Mutating a nanobody against a ubiquitin-like protein from Gelria sp. Kuro-4

The starting design is a 112-residue nanobody that sits against a largely helical patch of a ubiquitin-like protein from Gelria sp. Kuro-4. Every structure and binding outcome here is computed rather than measured.

Target sequence: MDKRSVNVKFLGEFRDLAGTEQMMVVLESRHTLRDLIHQLCKCVPMLQTLLLKPREEGLAPFSMILNGKEVYSLGDLSQIVPDGSEVTFFFWGVGG

Starting nanobody, numbered sequentially rather than by an antibody scheme: EVQLVESGGGLVQAGGSLRLSCVASGIGANLDWMAWYRQPPGNERDWVATILDDVITYADSVKGRFTVSRDNAKNTLYLQMNSLEPEDTATYYCWDEDRGIWGQGTLVTVSS

Structure prediction before any mutation:
Amino acid sequence: MDKRSVNVKFLGEFRDLAGTEQMMVVLESRHTLRDLIHQLCKCVPMLQTLLLKPREEGLAPFSMILNGKEVYSLGDLSQIVPDGSEVTFFFWGVGG
Amino acid sequence: EVQLVESGGGLVQAGGSLRLSCVASGIGANLDWMAWYRQPPGNERDWVATILDDVITYADSVKGRFTVSRDNAKNTLYLQMNSLEPEDTATYYCWDEDRGIWGQGTLVTVSS
């Protein structure tokens, strides 16, 4: 069993829907950003819309910062998340 | 190279049902993170539903009427559309989130 702990931070609408500014998420399988998104959908079902429903009125998808480095939501989500990482979820631009 | 091909569209009366298919082909094809979108005539493309592994999320406008499923053995994603309304008239597209590719679309026309 190869578990990794990830500190997830939420800004703006993510924070409002999650009801918290941060939480610890445990990744038990592939340990990727994709796996983190999947695990958040299961752990915090209220975020499913933000994570899986793109903004349809011309707004950019959500963004992530992994350990201080920006990751596009449409980028390479197979990127590995090191144990103890910090991942922040937010939106660039208008809408918040 | 992965390709997506939608089928199953057609003309149906309001209240009717249709089942759309999206077949993924090519090296590396899979259906792990897929979505359905639709584009009504003269309008922008609207999100319909997303499937990510075992999680499925629907737009409010179709929840309870549409069901997404997939058959990994056939590399096929399905959209079961029930209780169709004229407002559901659109070209329906599948989208592969991991690969960033669209299918060609299949037209659904719902007559009143």

The binder's W33, T50, L52 and T57 surround the target's own L52, while V55 meets target C41 and Q48. Binder D53 and D98 form salt bridges with target R34, and D54 forms one with target K42. Framework residues Y37 and W47 cover target P54. Mutations are always in the binder, and each variant is compared with its parent, the best design so far.

1. Is D98E, in CDR3, predicted to help or hurt? It helps, and the variant becomes the parent. Both acids form a salt bridge with target R34. Glutamate's extra reach may improve the geometry, though the contacts show no difference.

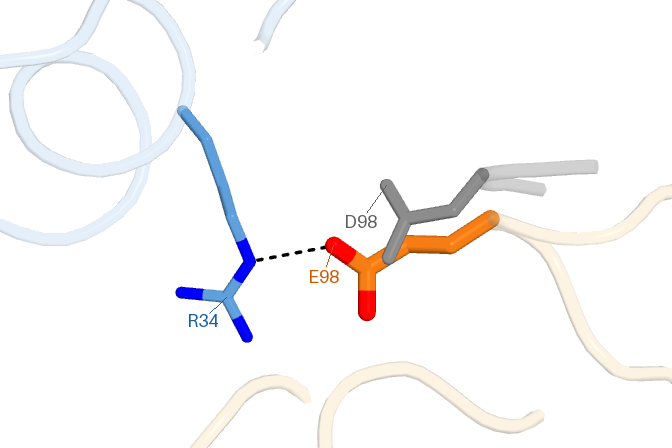
D98E beside target R34, with the old side chain gray, the new one orange and target residues blue. Throughout, dashed lines are the polar contacts of just the one model drawn; the discussion ignores those that don't recur across predictions.

2. Where does the W33Y, D53Q variant land relative to the parent? Far below it in predicted binding, with no dependable placement on the target. In CDR1, W33 had touched target R34, I37, L52 and L77; in CDR2, D53 had paired with target R30 and R34. The pair shrinks a ring and removes a charge, and their effects cannot be separated.

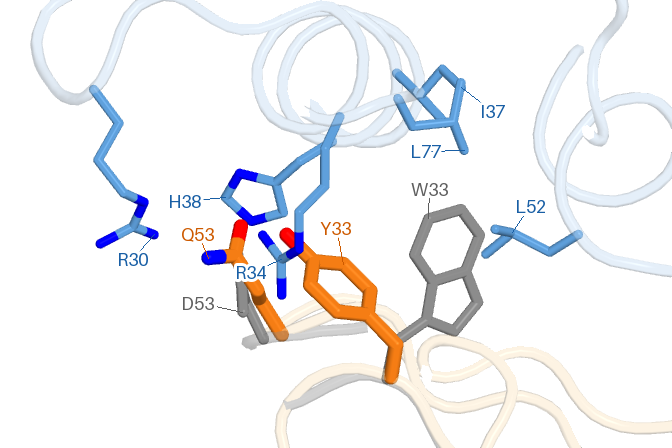
W33Y and D53Q laid onto the parent's pose, near target R30, R34, I37 and L52.

3. Does the W33E, D53E variant retain less predicted affinity than the parent? Yes, far less, and its position is uncertain. Position 53 stays acidic, but a charge replaces the ring that lay against target I37, L52 and L77. That probably suits a hydrophobic patch poorly, though D53E may also contribute.

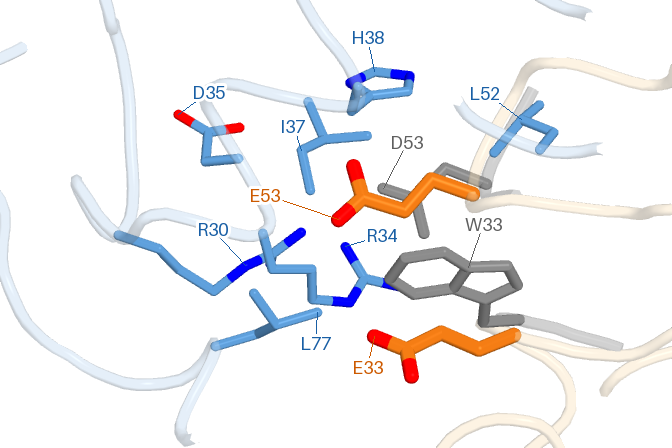
W33E and D53E laid onto the parent's pose, near target R34, I37, L52 and L77.

4. Are D32T and T57I together favourable or unfavourable for predicted binding? Strongly favourable, and both carry forward. In CDR1, T32 rests against target R34, which D32 only grazed. In CDR2, I57 extends threonine's contact with target L52 to Q48 and K53. Binder L52 also gains target R34 and I37, while D53 loses its bridge to R34. Better packing is a plausible cause, but neither mutation can take sole credit.

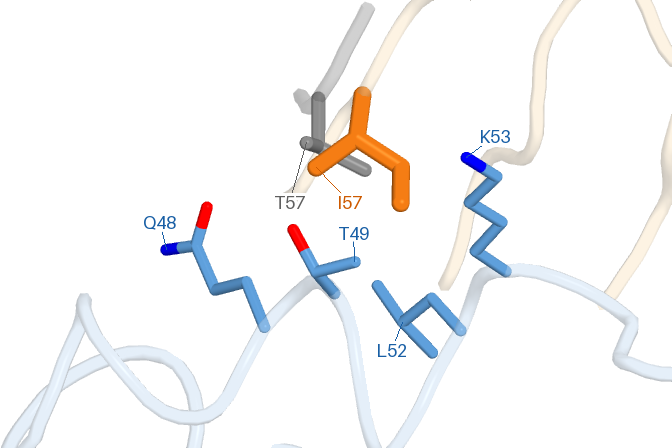
T57I among target Q48, T49, L52 and K53.

5. What does D54E, in CDR2, do to complex formation? It is predicted to disfavour it strongly. Like aspartate, glutamate hydrogen-bonds to target H38 and forms a salt bridge with K42, so the contacts do not explain the drop. The longer side chain may hold them only under strain.

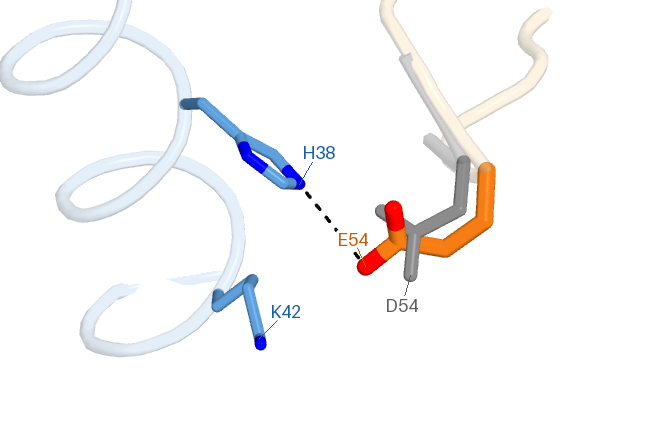
D54E beside target H38 and K42.

6. Do D53M and V55Q, both in CDR2, help or hurt? They are predicted to hurt badly. M53 gives up the bridge to target R30 and lies along R34, D35 and H38. Valine had nestled against target C41, K42 and Q48; Q55 keeps C41 and hydrogen-bonds to Q48 and the H38 backbone. Binder D54 loses its bridge to K42, so the new bonds may not repay the lost charge pairs.

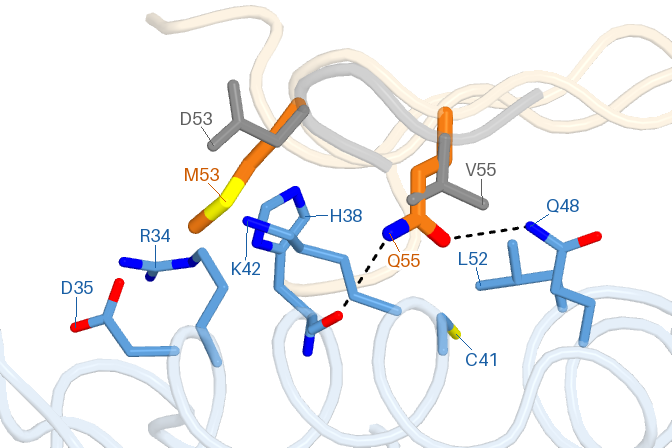
V55Q and D53M near target R34, H38, C41 and Q48.

7. Where does the I57D variant land relative to the parent? Far below it in the prediction. Aspartate still touches target Q48 and gains a hydrogen bond to T49, but leaves L52 and K53. A polar bond appears to be poor compensation for hydrophobic contact here.

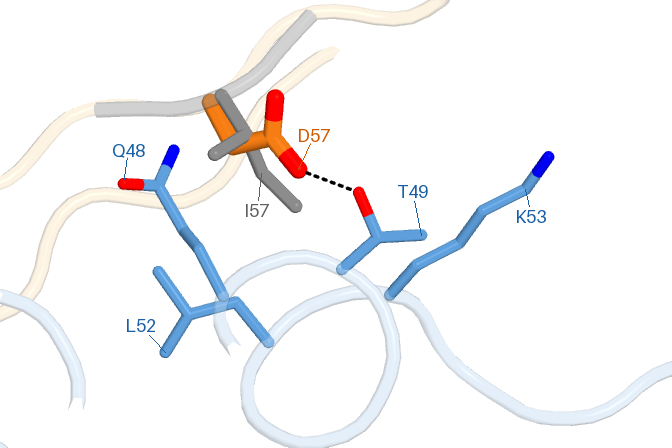
I57D among target Q48, T49, L52 and K53.

8. Does the D54N, V55L variant retain less predicted affinity than the parent? Yes, much less. N54 only brushes target H38, losing both that hydrogen bond and the bridge to K42. L55 keeps target C41 and Q48 but trades K42 for L52. The lost polar contacts are a likely cost, although leucine's bulk may matter too.

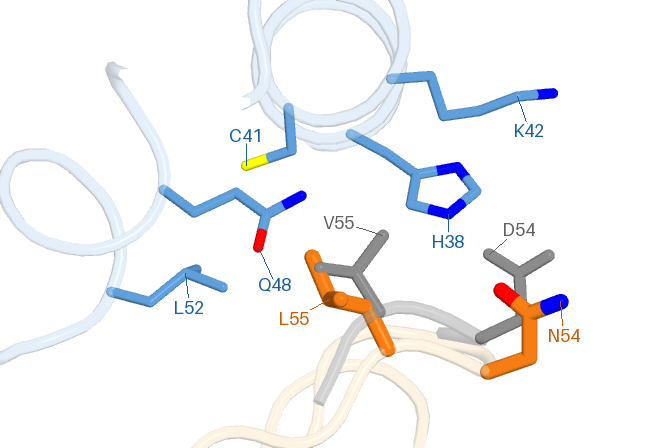
V55L and D54N near target H38, C41, K42 and Q48.

9. Is D54P favourable or unfavourable for predicted binding? Very unfavourable, and the nanobody finds no settled pose. Proline cannot reproduce aspartate's bonds to target H38 and K42, and its rigid ring may distort CDR2.

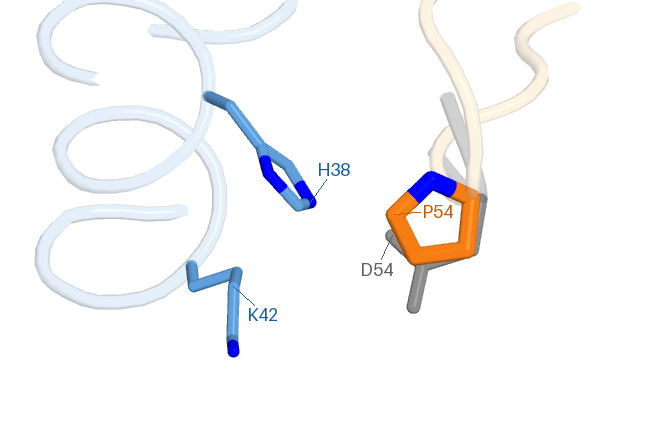
D54P beside target H38 and K42.

10. What do L52Y and V55W do to complex formation? They are predicted to disfavour it heavily, leaving no reliable docking. In the parent's CDR2, L52 fits against target R34, I37, H38 and L52, with V55 beside C41. Large rings probably crowd this surface, though either one could be responsible.

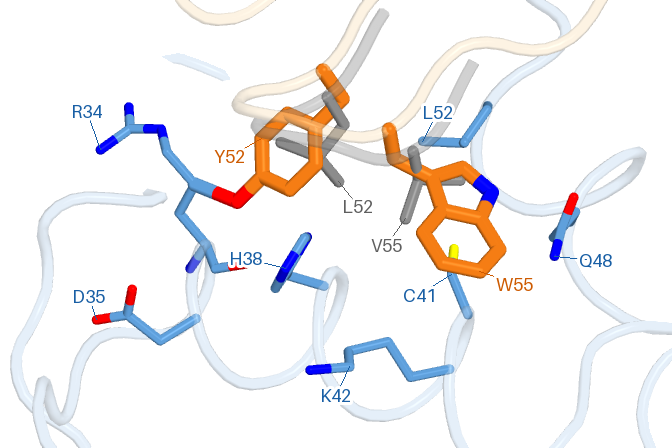
V55W and L52Y near target R34, H38, C41 and L52.

11. Do T32E and D54S help or hurt? Neither: predicted binding is about the same, and the parent stays. S54 loses the bridge to target K42 but hydrogen-bonds to H38 through both side chain and backbone. E32 keeps target R34 and adds a bridge to R30, while binder V55 gains H38. These gains may offset the loss.

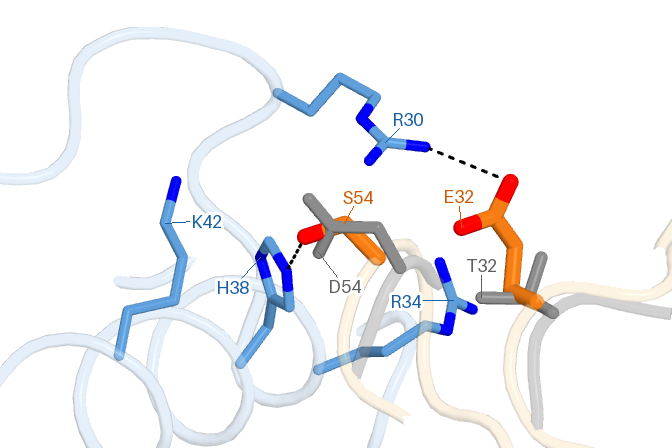
D54S and T32E near target R30, R34, H38 and K42.

12. Where does the T50A, I57F variant land relative to the parent? Far below it in predicted binding, without a trustworthy pose. Alanine lacks the hydroxyl that lets T50, in CDR2, bond to the backbone of target L52. Phenylalanine may also be too large for isoleucine's place by target Q48, L52 and K53.

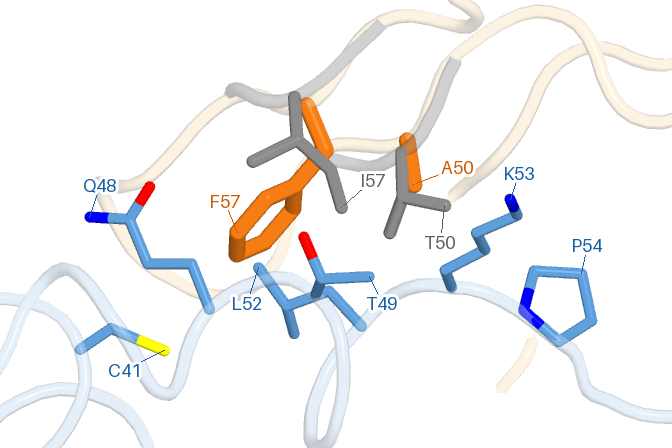
I57F and T50A laid onto the parent's pose, near target Q48, L52, K53 and P54.

13. Does the W33Y variant retain less predicted affinity than the parent? No, it holds more and becomes the new parent. Tyrosine keeps target L52 and L77 but lets go of I37, and binder T32 leaves R34. These losses do not explain the gain; the smaller ring may simply fit more easily. This casts suspicion on D53Q in variant 2, although the parent there was different.

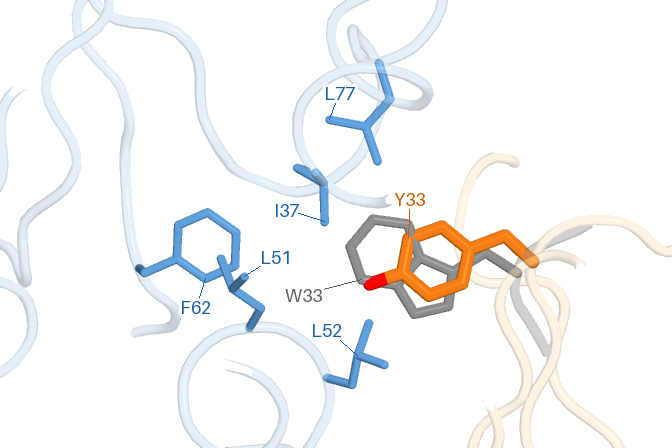
W33Y among target I37, L51, L52, F62 and L77.

14. Is D54N alone favourable or unfavourable for predicted binding? Sharply unfavourable. Asparagine keeps the hydrogen bond to target H38 but loses the bridge to K42. The charge seems valuable, though not the whole story: glutamate keeps it and fares badly, while serine is tolerated alongside T32E.

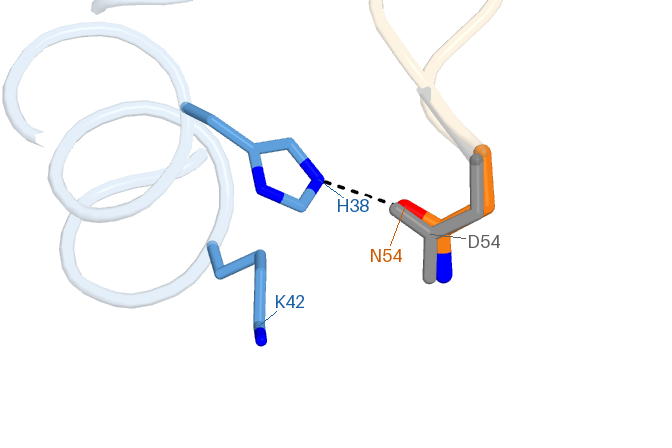
D54N beside target H38 and K42.

15. What do N30G and V55S do to complex formation? They are predicted to disfavour it greatly, and the pose becomes uncertain. N30, in CDR1, has no steady target contact, but glycine could loosen the loop. Serine offers less nonpolar surface than valine to target C41, K42 and Q48. Either could matter.

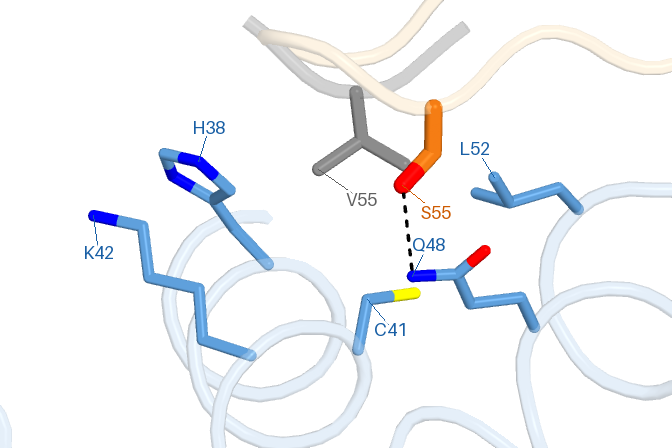
V55S near target H38, C41, K42 and Q48.

16. Do V55L and E98I help or hurt? They are predicted to hurt a great deal. I98 still touches target R34 but loses glutamate's salt bridge and its contact with L77. L55 trades target Q48 for H38, and binder I57 also leaves Q48. Binder Y33 now touches R34 and D53 bridges to it, apparently without making up the difference.

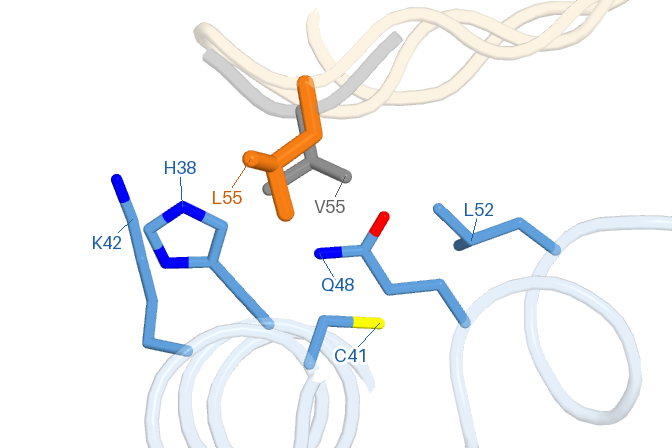
V55L near target H38, C41, K42 and Q48.

17. Where does the T50I variant land relative to the parent? Far below it in the prediction. Isoleucine touches target P54 but gives up L52 and the hydrogen bond to its backbone. Binder Y37, I57 and E98 lose target P54, Q48 and L77 respectively, suggesting that threonine helps seat the whole interface.

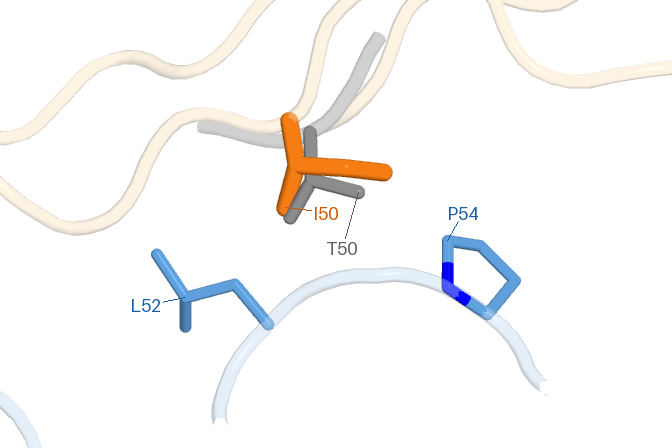
T50I beside target L52 and P54.

18. Does the Y33V, D54F variant retain less predicted affinity than the parent? Yes, far less, with no credible placement. Valine removes the ring that covered target L52 and L77, while phenylalanine cannot replace aspartate's bonds to H38 and K42. Both losses plausibly contribute.

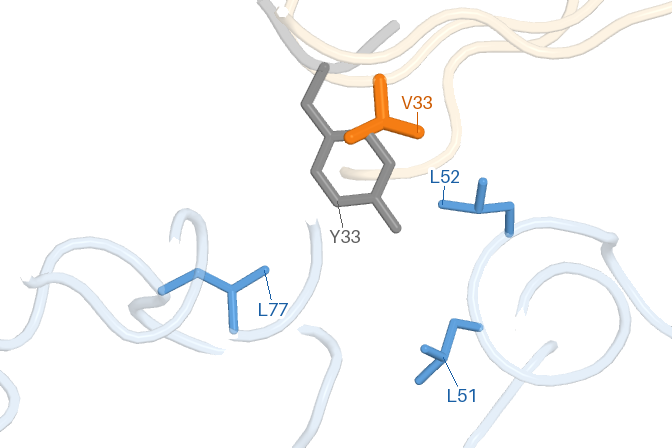
Y33V beside target L51, L52 and L77.

The best design overall is variant 13, which carries D32T, W33Y, T57I and D98E. Its interface is modelled with confidence, and its predicted binding is far better than the starting design's.

Final sequence: EVQLVESGGGLVQAGGSLRLSCVASGIGANLTYMAWYRQPPGNERDWVATILDDVIIYADSVKGRFTVSRDNAKNTLYLQMNSLEPEDTATYYCWDEERGIWGQGTLVTVSS

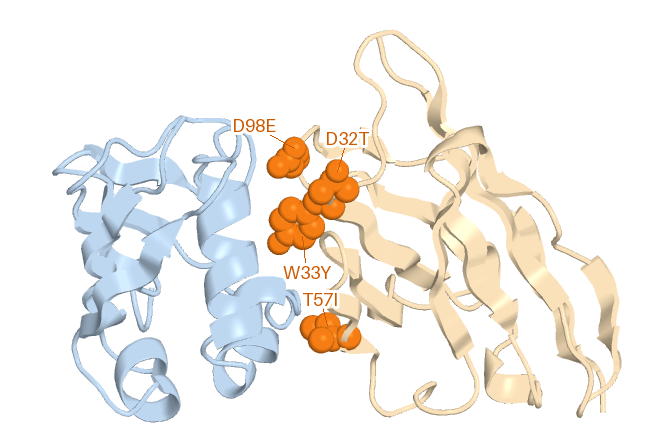
The final complex, with the target pale blue, the binder pale orange and side chains that differ from the start as orange spheres.

Against this target, the predictions favour a close-fitting hydrophobic centre around its L52, flanked by acids. On the binder, that means an aromatic at 33, preferably tyrosine, with leucine at 52, valine at 55 and isoleucine at 57, though 52 and 55 are only ever mutated in pairs. T50 supplies a hydrogen bond to the target backbone, and Y37 and W47 cover target P54. At the edges, the predictions favour glutamate at 98 for target R34 and aspartate at 54 for H38 and K42, with serine at 54 tolerated alongside T32E. Every variant that replaces D53 fares badly, though always with another mutation present. The predictions argue against charges at 33 or 57, added bulk in CDR2, removing the hydroxyl at 50, and even conservative swaps to glutamate or asparagine at 54.